# Side-chain replacements in a minibinder against arylmalonate decarboxylase

This site on arylmalonate decarboxylase from Oscillospiraceae posed a problem of mixed chemistry. Its largely helical surface placed aromatic and aliphatic side chains among aspartates and arginines, so a binder had to cover nonpolar groups while leaving their charged neighbours either paired or in water.

Target sequence: MMGQPLSVGLICPGGGVKNPENEMGKYKPDDVTILAERIPLAKIDVEVLSRFADEADGAAVRLAERGAQVIALNCTSGSFIRGAGYDREIIERLERSCGLPVTTTTTAVTEALTTLGIRKMAMVTPYPDAVNEIEIRFMRDSGYDVLSCKGLGIVQMNLVAQVPFDRIYSTVRDAFTPACEGIFVSCAGFRVIDYIRGLESDFGRPVVTSNQATLWKLMRMMGRTEDLKAGSLFTK

The starting binder had 69 residues and met the site with two helices.

Starting sequence: MDDGKTPEEQAADNLEKKRDAFLLIARVLADLAAEALDDGSLSPGQKAAKIREAYDDFMWQLLHIITTP

Predicted structure:
Amino acid sequence: MMGQPLSVGLICPGGGVKNPENEMGKYKPDDVTILAERIPLAKIDVEVLSRFADEADGAAVRLAERGAQVIALNCTSGSFIRGAGYDREIIERLERSCGLPVTTTTTAVTEALTTLGIRKMAMVTPYPDAVNEIEIRFMRDSGYDVLSCKGLGIVQMNLVAQVPFDRIYSTVRDAFTPACEGIFVSCAGFRVIDYIRGLESDFGRPVVTSNQATLWKLMRMMGRTEDLKAGSLFTK
Amino acid sequence: MDDGKTPEEQAADNLEKKRDAFLLIARVLADLAAEALDDGSLSPGQKAAKIREAYDDFMWQLLHIITTP
């Protein structure tokens, strides 16, 4: 049978709603199917997040058995929490386990930032400050400059998707300065993908979000380059 | 540097942010509704359902903005 559907696999936190699937589903090509496996993650806490990727090998193998062609570990904090280089370690381990190309959300985000020419950024997160400090250090050690970071201090992972957009907008407004070359809205739990182009218009800067960058990277890993209209990232 | 705002200045800033968020949401939802209208693959009933869904989401977002500090 020719023209078999393309499938991408997501390894997601189990403590939230299906926000990554819903956001990516709105913008993915019609011939791409999203498969998801979930690992429990109830709290946005350094110790809990540090173990998230340790549980991911079985999920990657199951996604491969279900016909995924590329896989993302789709937890921003779970892929940066142990510092710069940790995302590469995750990729190498999961690729050995499942035999497929793997990325993480943090890897996709840093590649998106570089692709858009963003070195100096405003960063918005749902996280408590202990996690924000780790993300700032991850970005600095990766060659980026977080000029401002504003976090919402949310501890329960399932509450992130309940944040209304006006709260995200207000937080972007508070973090942004004209010296910023771009804006990064961190976390796969935020419901923000429909507003990326509007944010870019209002602030005059490219915007990266976790689910946007992950979808972009997964498409590029499959050799797909169409503009999916979820922000200027897709024109690259 | 911004920690010197009076309560009145903070309240005015919060209102401006709400207004700007409202305008952004309105533009996005109008565009989504227009895209549904223009989609030749949808029946008239499917167009109406998508437009109503976009409008219901818009109203929920607006009511949240109005009713929160």
């Amino acid at each position: 049978m020719m023209g078999q559907p393309l499938s991408v696999g997501l390894i997601c936190p189990g403590g939230g709603v299906k926000n990554p699937e819903n956001e990516m589903g709105k913008y993915k090509p019609d011939d791409v199917t999203i498969l998801a496996e979930r690992i429990p993650l109830a709290k946005i806490d350094v110790e809990v997040l540090s173990r998230f990727a340790d549980e991911a090998d079985g999920a990657a193998v199951r996604l491969a058995e279900r016909g995924a062609q590329v896989i993302a570990l789709n937890c921003t904090s779970g892929s940066f929490i142990r510092g710069a280089g940790y995302d590469r370690e995750i990729i190498e381990r999961l690729e050995r386990s499942c035999g497929l190309p793997v990325t993480t959300t943090t890897t996709a985000v840093t590649e998106a930032l570089t692709t858009l020419g963003i070195r100096k950024m405003a960063m918005v997160t749902p996280y408590p400050d202990a996690v924000n400090e780790i993300e700032i250090r991850f970005m600095r050690d990766s060659g980026y400059d977080v000029l401002s970071c504003k976090g919402l201090g949310i501890v329960q992972m399932n509450l992130v998707a309940q944040v209304p957009f006006d709260r995200i907008y207000s937080t972007v407004r508070d973090a942004f300065t004209p010296a910023c070359e771009g804006i990064f809205v961190s976390c796969a739990g935020f419901r923000v993908i429909d507003y990326i182009r509007g944010l870019e218009s209002d602030f005059g800067r490219p915007v990266v979000t976790s689910n946007q960058a992950t979808l972009w990277k997964l498409m590029r890993m499959m050799g797909r380059t169409e503009d999916l209209k979820a922000g200027s990232l897709f024109t690259k | 540097m911004d920690d010197g705002k009076t309560p009145e200045e903070q309240a005015a800033d919060n209102l401006e942010k709400k207004r700007d968020a409202f305008l952004l949401i309105a533009r996005v939802l109008a565009d989504l509704a227009a895209e549904a209208l223009d989609d030749g693959s949808l029946s008239p009933g499917q167009k109406a359902a998508k437009i109503r869904e976009a409008y219901d989401d818009f109203m929920w977002q607006l009511l949240h903005i109005i009713t929160t500090p």

All structures and binding outcomes here were predictions, with no affinity measurements behind them. Each step made one replacement in the best design so far, the incumbent, and was judged against it.

Step 1. Arg27→Asn replaced a residue in the binder's first helix that formed a salt bridge with target Asp202. Predicted affinity decreased, and the starting design remained the incumbent. Asn27 held no consistent contact, and the binder took a different pose. The short, neutral amide probably lacked the reach and charge to hold the aspartate.

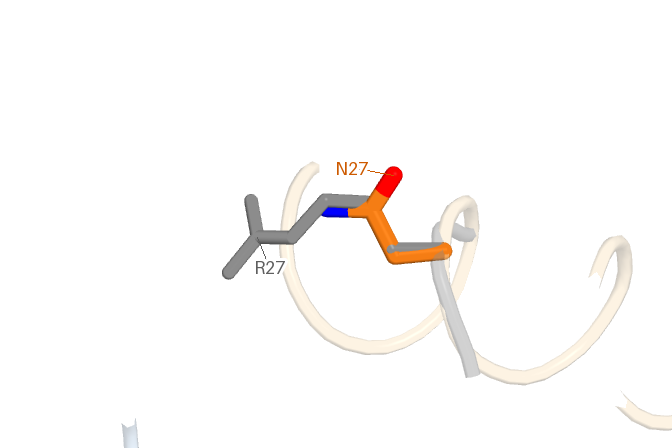
Arg27→Asn is shown with the old binder laid onto the new pose, the old side chain gray and the new one orange; target residues, blue in other close-ups, are too distant to be drawn. Only one of the repeated predictions is pictured each time, with dashes for its possible hydrogen bonds; the text counts only contacts that most of the models share.

Step 2. Ile25→Met changed a first-helix residue resting against target Phe165 and Tyr195. The modelled interface improved, and this variant became the incumbent. Methionine kept both aromatic partners, and its flexible, unbranched chain may have fitted them more easily. Binder Asp13 also no longer lay near the like charge of target Asp174, which may have contributed.

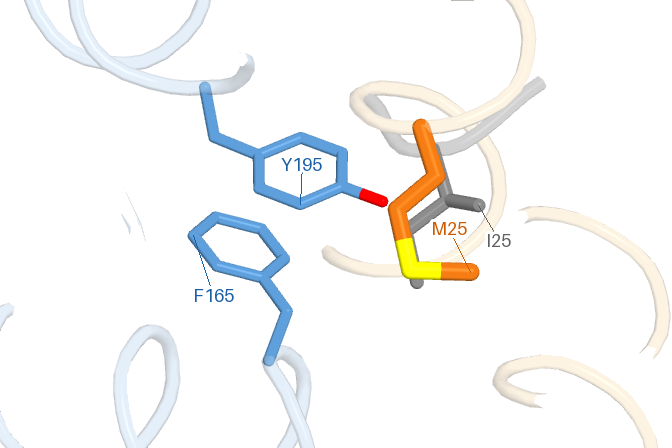
Ile25→Met is shown with target Phe165 and Tyr195.

Step 3. Glu35→Phe put an aromatic ring where the first helix had a salt bridge to target Arg197. The result was a large predicted loss, and glutamate stayed. Phe35 found no lasting partner, and binder Leu24 lost its contact with target Tyr195. The replacement seemed to give up a charge pair without any packing in return.

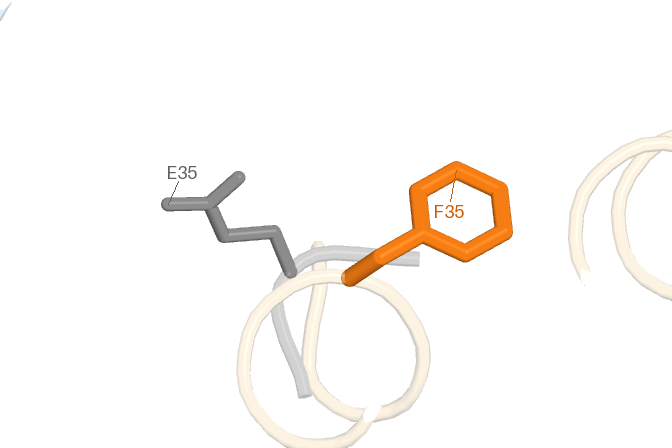
Glu35→Phe is shown with the old binder laid onto the new pose.

Step 4. Trp60→Tyr reduced the size of a second-helix aromatic that lay against target Pro164 and Arg191. It was predicted to be tolerated, but brought no gain and was not adopted. Tyr60 only grazed Arg191, suggesting that the broader contact of the indole was not essential in this design.

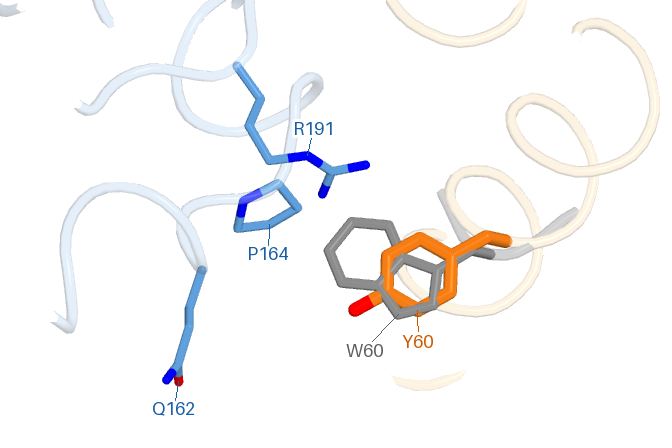
Trp60→Tyr appears beside target Gln162, Pro164 and Arg191.

Step 5. Leu24→Trp enlarged a first-helix residue surrounded by target Phe165, Tyr169, Tyr195, Gly198, Leu199 and Asp202. This was computed to be strongly unfavorable, so leucine was retained. Tryptophan hydrogen-bonded to Asp202 but lost Leu199. New contacts appeared elsewhere, including binder Leu29 with target Tyr195, while binder Glu16 lost target Arg173 and binder Lys17 lost target Ser170. The ring was probably too large to fit without shifting the helix.

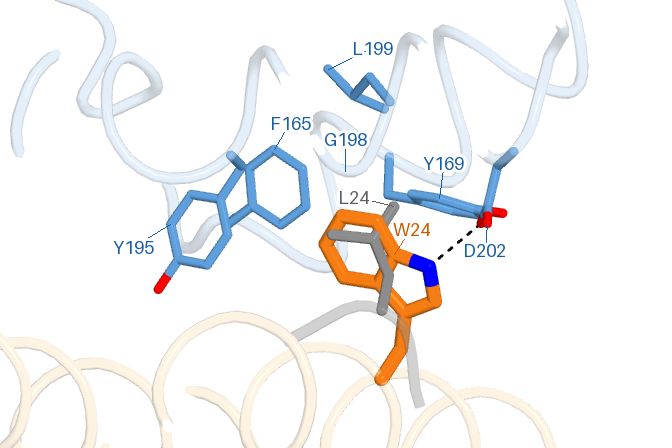
Leu24→Trp is drawn among target Phe165, Tyr169, Tyr195, Gly198, Leu199 and Asp202.

Step 6. Glu53→Asp shortened a second-helix acid that only brushed target Lys26. Predicted affinity was essentially unchanged, and the incumbent stood. Asp53 made no persistent contact with the target, but so marginal an interaction presumably offered little to lose.

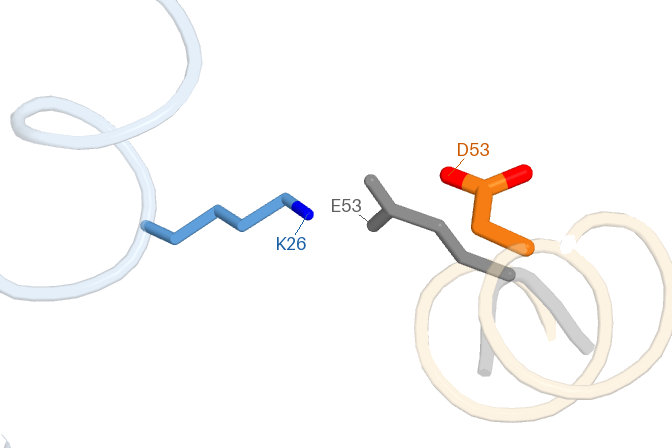
Glu53→Asp is shown with target Lys26.

Step 7. Leu24→Gln introduced an amide where leucine sat among target Phe165, Tyr169, Tyr195, Gly198, Leu199 and Asp202. The modelled interface deteriorated sharply, and the variant was dropped. Glutamine hydrogen-bonded to Asp202 and the Gly198 backbone but no longer met Tyr195 or Leu199, and binder Glu16 lost its packing against target Arg173. As with tryptophan, added hydrogen bonding apparently could not make up for leucine's nonpolar fit.

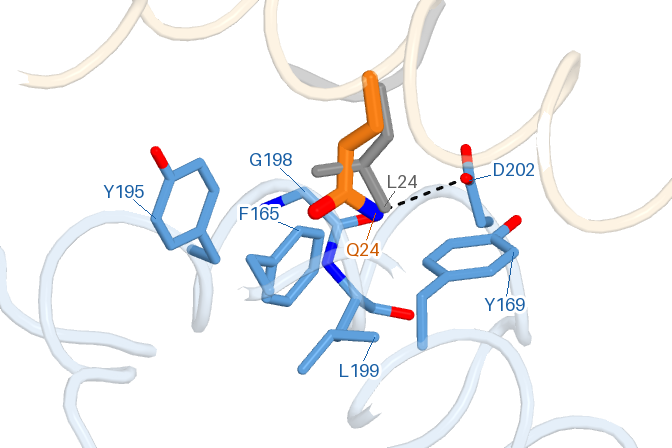
Leu24→Gln is drawn among target Phe165, Tyr169, Tyr195, Gly198, Leu199 and Asp202.

Step 8. Lys17→Leu removed the charge from a first-helix residue that lay along target Ser170 and Arg173 and paired with Asp174. The change was computed to be neutral and was not carried forward. Leucine kept the packing without the salt bridge, and binder Glu16 lost its contacts with target Arg173. These charge pairs may have contributed little, as often happens where water competes for them.

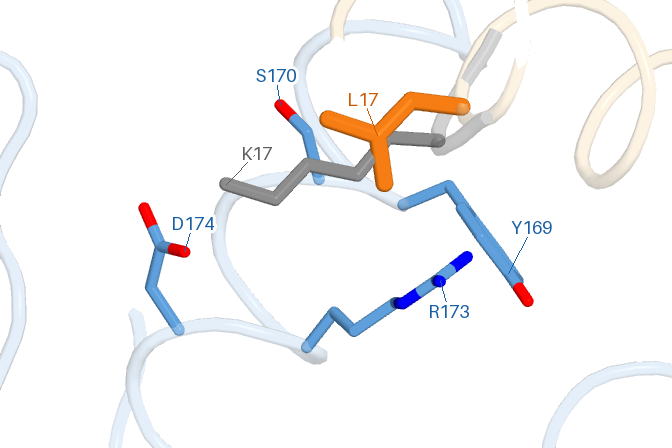
Lys17→Leu appears with target Tyr169, Ser170, Arg173 and Asp174.

Step 9. Arg27→Asn, now in the design carrying Met25, again replaced the salt-bridge partner of target Asp202. Predicted affinity decreased steeply, and arginine stayed. The binder could not be placed with confidence, so no new contacts could be assigned. Together with step 1, this suggested that the bridge helped to fix the binder's position.

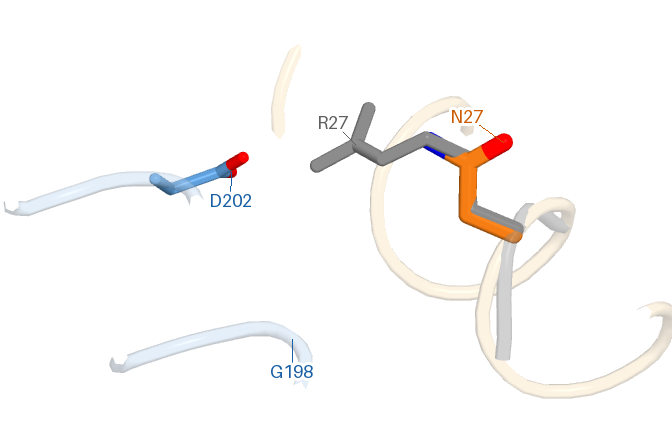
Arg27→Asn is shown with target Gly198 and Asp202, the variant laid onto the earlier design's pose.

Step 10. Val28→Thr exchanged a methyl group for a hydroxyl in a first-helix residue touching target Asp194 and Tyr195. This was predicted to be advantageous, and Thr28 joined Met25 in the incumbent. Threonine had the same partners, so the contacts alone did not explain the gain. A similarly shaped but more polar side chain may have been a better neighbour for the aspartate.

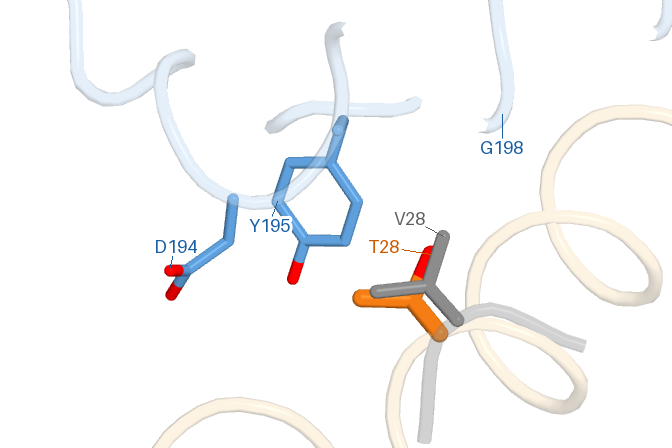
Val28→Thr is shown with target Asp194, Tyr195 and Gly198.

Step 11. Glu35→Asp shortened the binder acid paired with target Arg197. The modelled interface was about as good as before, and the incumbent kept glutamate. Aspartate preserved the salt bridge. Set beside the phenylalanine result, this implied that the charge mattered more than the exact chain length.

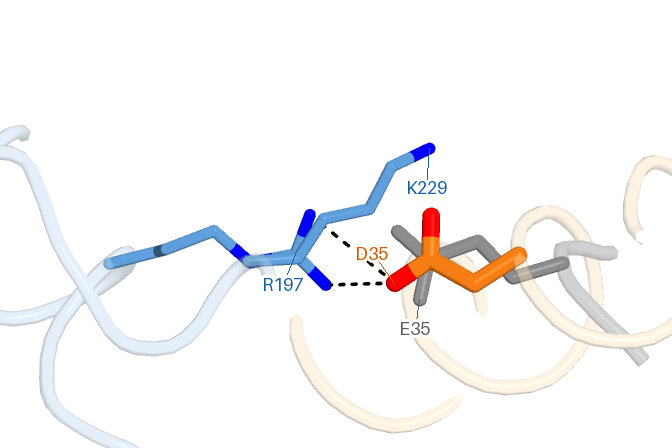
Glu35→Asp appears with target Arg197 and Lys229.

Step 12. His64→Tyr placed a larger ring at a second-helix position resting on target Pro164. A predicted loss followed, and histidine was kept. Tyrosine still touched the proline, and binder Gln61 gained a hydrogen bond to target Tyr195, so the contacts gave no clear cause. Histidine hydrogen-bonded to target Asp166 in the starting model, but that bond was not evident in this incumbent.

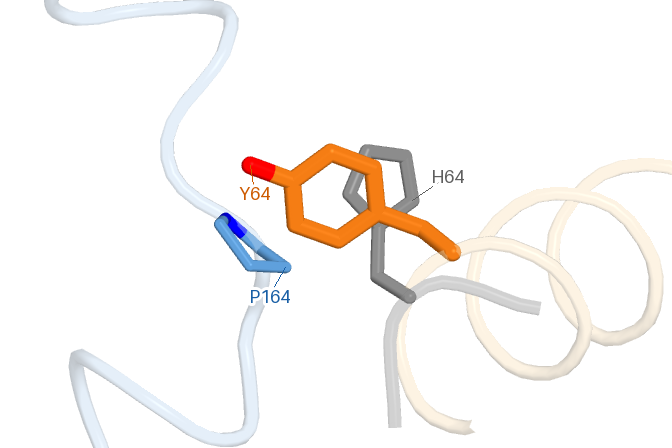
His64→Tyr is drawn beside target Pro164.

Step 13. Gln61→Asn shortened a second-helix amide that contacted target Pro164 and Phe165 and hydrogen-bonded to the Phe165 backbone. Predicted affinity increased, and Asn61 entered the incumbent. Asparagine gave up Pro164, kept both interactions with Phe165 and added a hydrogen bond to target Tyr195, while binder Trp60 gained contact with target Val163. The shorter amide plausibly linked the two aromatic residues and let the helix sit more snugly.

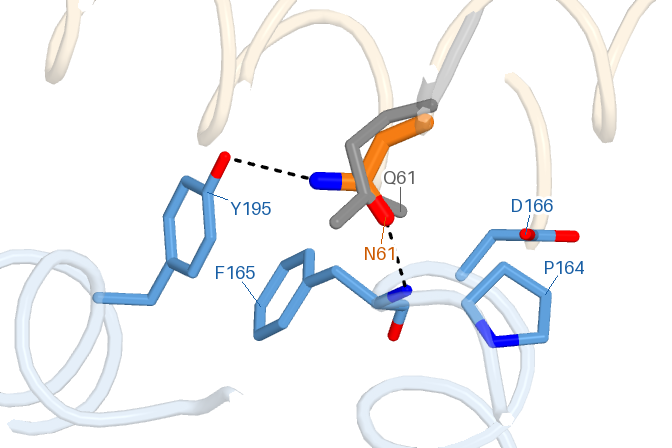
Gln61→Asn is shown with target Pro164, Phe165, Asp166 and Tyr195.

Step 14. Glu53→Asp was applied to the new incumbent, in which the glutamate leaned on target Lys26. There was no appreciable predicted gain or loss, so glutamate remained. Aspartate again had no stable partner, supporting the view that this contact was dispensable.

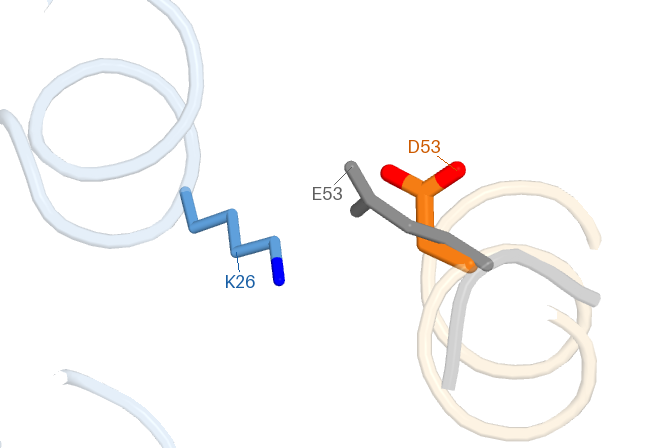
Glu53→Asp appears with target Lys26.

Step 15. Asp57→Glu lengthened a second-helix acid that paired with target Arg191, hydrogen-bonded to Tyr195 and lay near the like charge of Asp194. The replacement was predicted to be tolerated without benefit, leaving the incumbent in place. Glutamate kept the salt bridge, avoided Asp194 and traded the Tyr195 hydrogen bond for packing, while binder Glu53 lost target Lys26. These effects may have roughly cancelled.

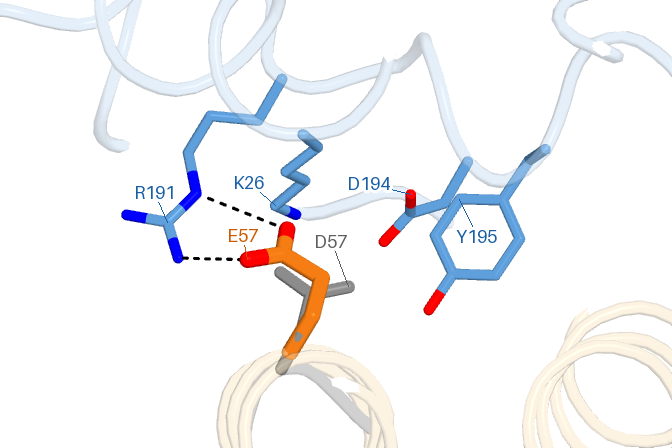
Asp57→Glu is drawn with target Lys26, Arg191, Asp194 and Tyr195.

Step 16. Met25→Gly removed the binder side chain lying against target Phe165 and Tyr195. This was computed to be unfavorable, and methionine was retained. Glycine made only glancing contact with Tyr195, and binder Trp60 lost target Val163, although binder Glu53 exchanged packing for a salt bridge with target Lys26. Uncovering the aromatic pair was the likely cost, perhaps compounded by glycine's low helix propensity.

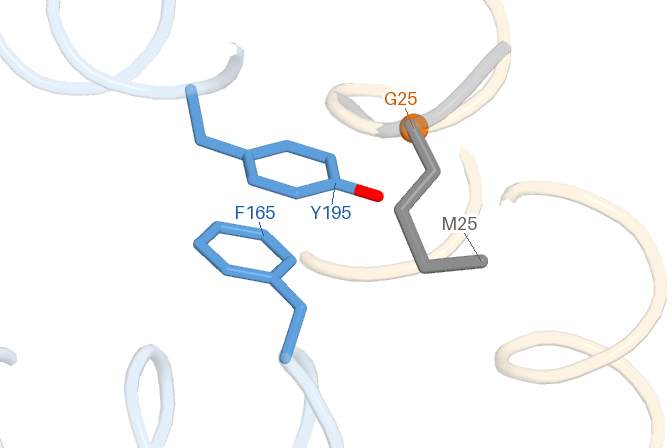
Met25→Gly is shown with target Phe165 and Tyr195.

Step 17. Arg27→Glu reversed the charge of the binder residue paired with target Asp202. It was predicted to be severely damaging, and the incumbent stood. No reliable binding pose emerged. Loss of the salt bridge would fit both this result and those for asparagine, with repulsion between two acids a possible further penalty here.

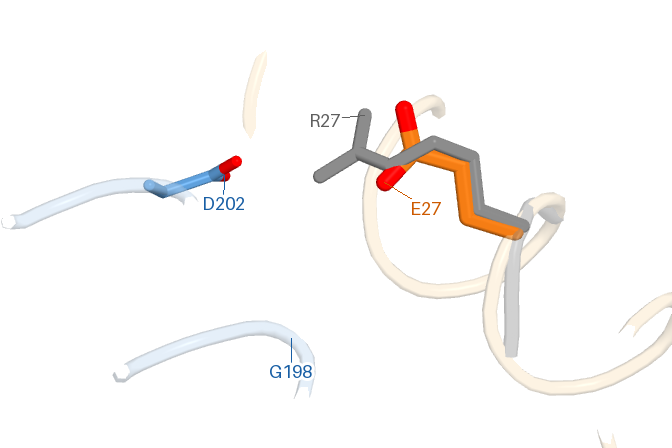
Arg27→Glu is shown with target Gly198 and Asp202, the variant laid onto the earlier design's pose.

The best design in the series carried Ile25→Met + Val28→Thr + Gln61→Asn. It showed a large predicted gain over the start, and its interface was modelled with confidence.

Final sequence: MDDGKTPEEQAADNLEKKRDAFLLMARTLADLAAEALDDGSLSPGQKAAKIREAYDDFMWNLLHIITTP

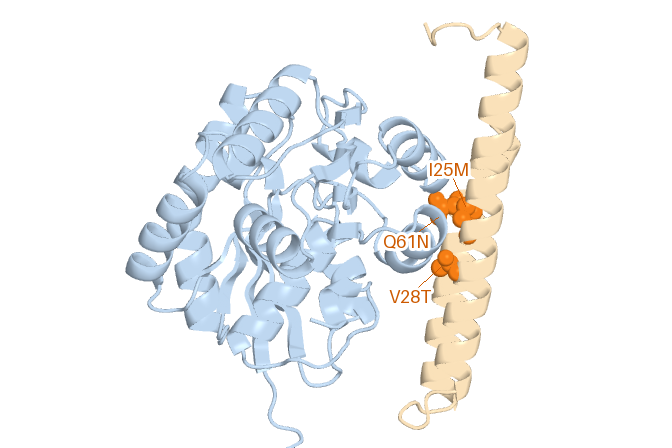
The whole final complex is shown with the target pale blue, the binder pale orange and the side chains that differ from the start as orange spheres.

The predictions favored a closely fitted nonpolar centre over target Phe165, Tyr169 and Tyr195. Binder position 24 did best with leucine, and position 25 with methionine rather than isoleucine or glycine. Beside this centre they favored compact polar residues: Thr28 against target Asp194 and Tyr195, and Asn61 hydrogen-bonded to target Tyr195 and the Phe165 backbone. Histidine was preferred to tyrosine at binder position 64, for no clear reason.

Among the charges, the predictions favored arginine at binder position 27 facing target Asp202, and either acid at position 35 facing target Arg197. Either acid also served at position 57 opposite target Arg191, though removing that charge was not tested. Binder positions 17, 53 and 60 tolerated the replacements tried. The models weighed most heavily against breaking the salt bridges at 27 or 35, and against a bulky or polar residue at 24, even one that added hydrogen bonds.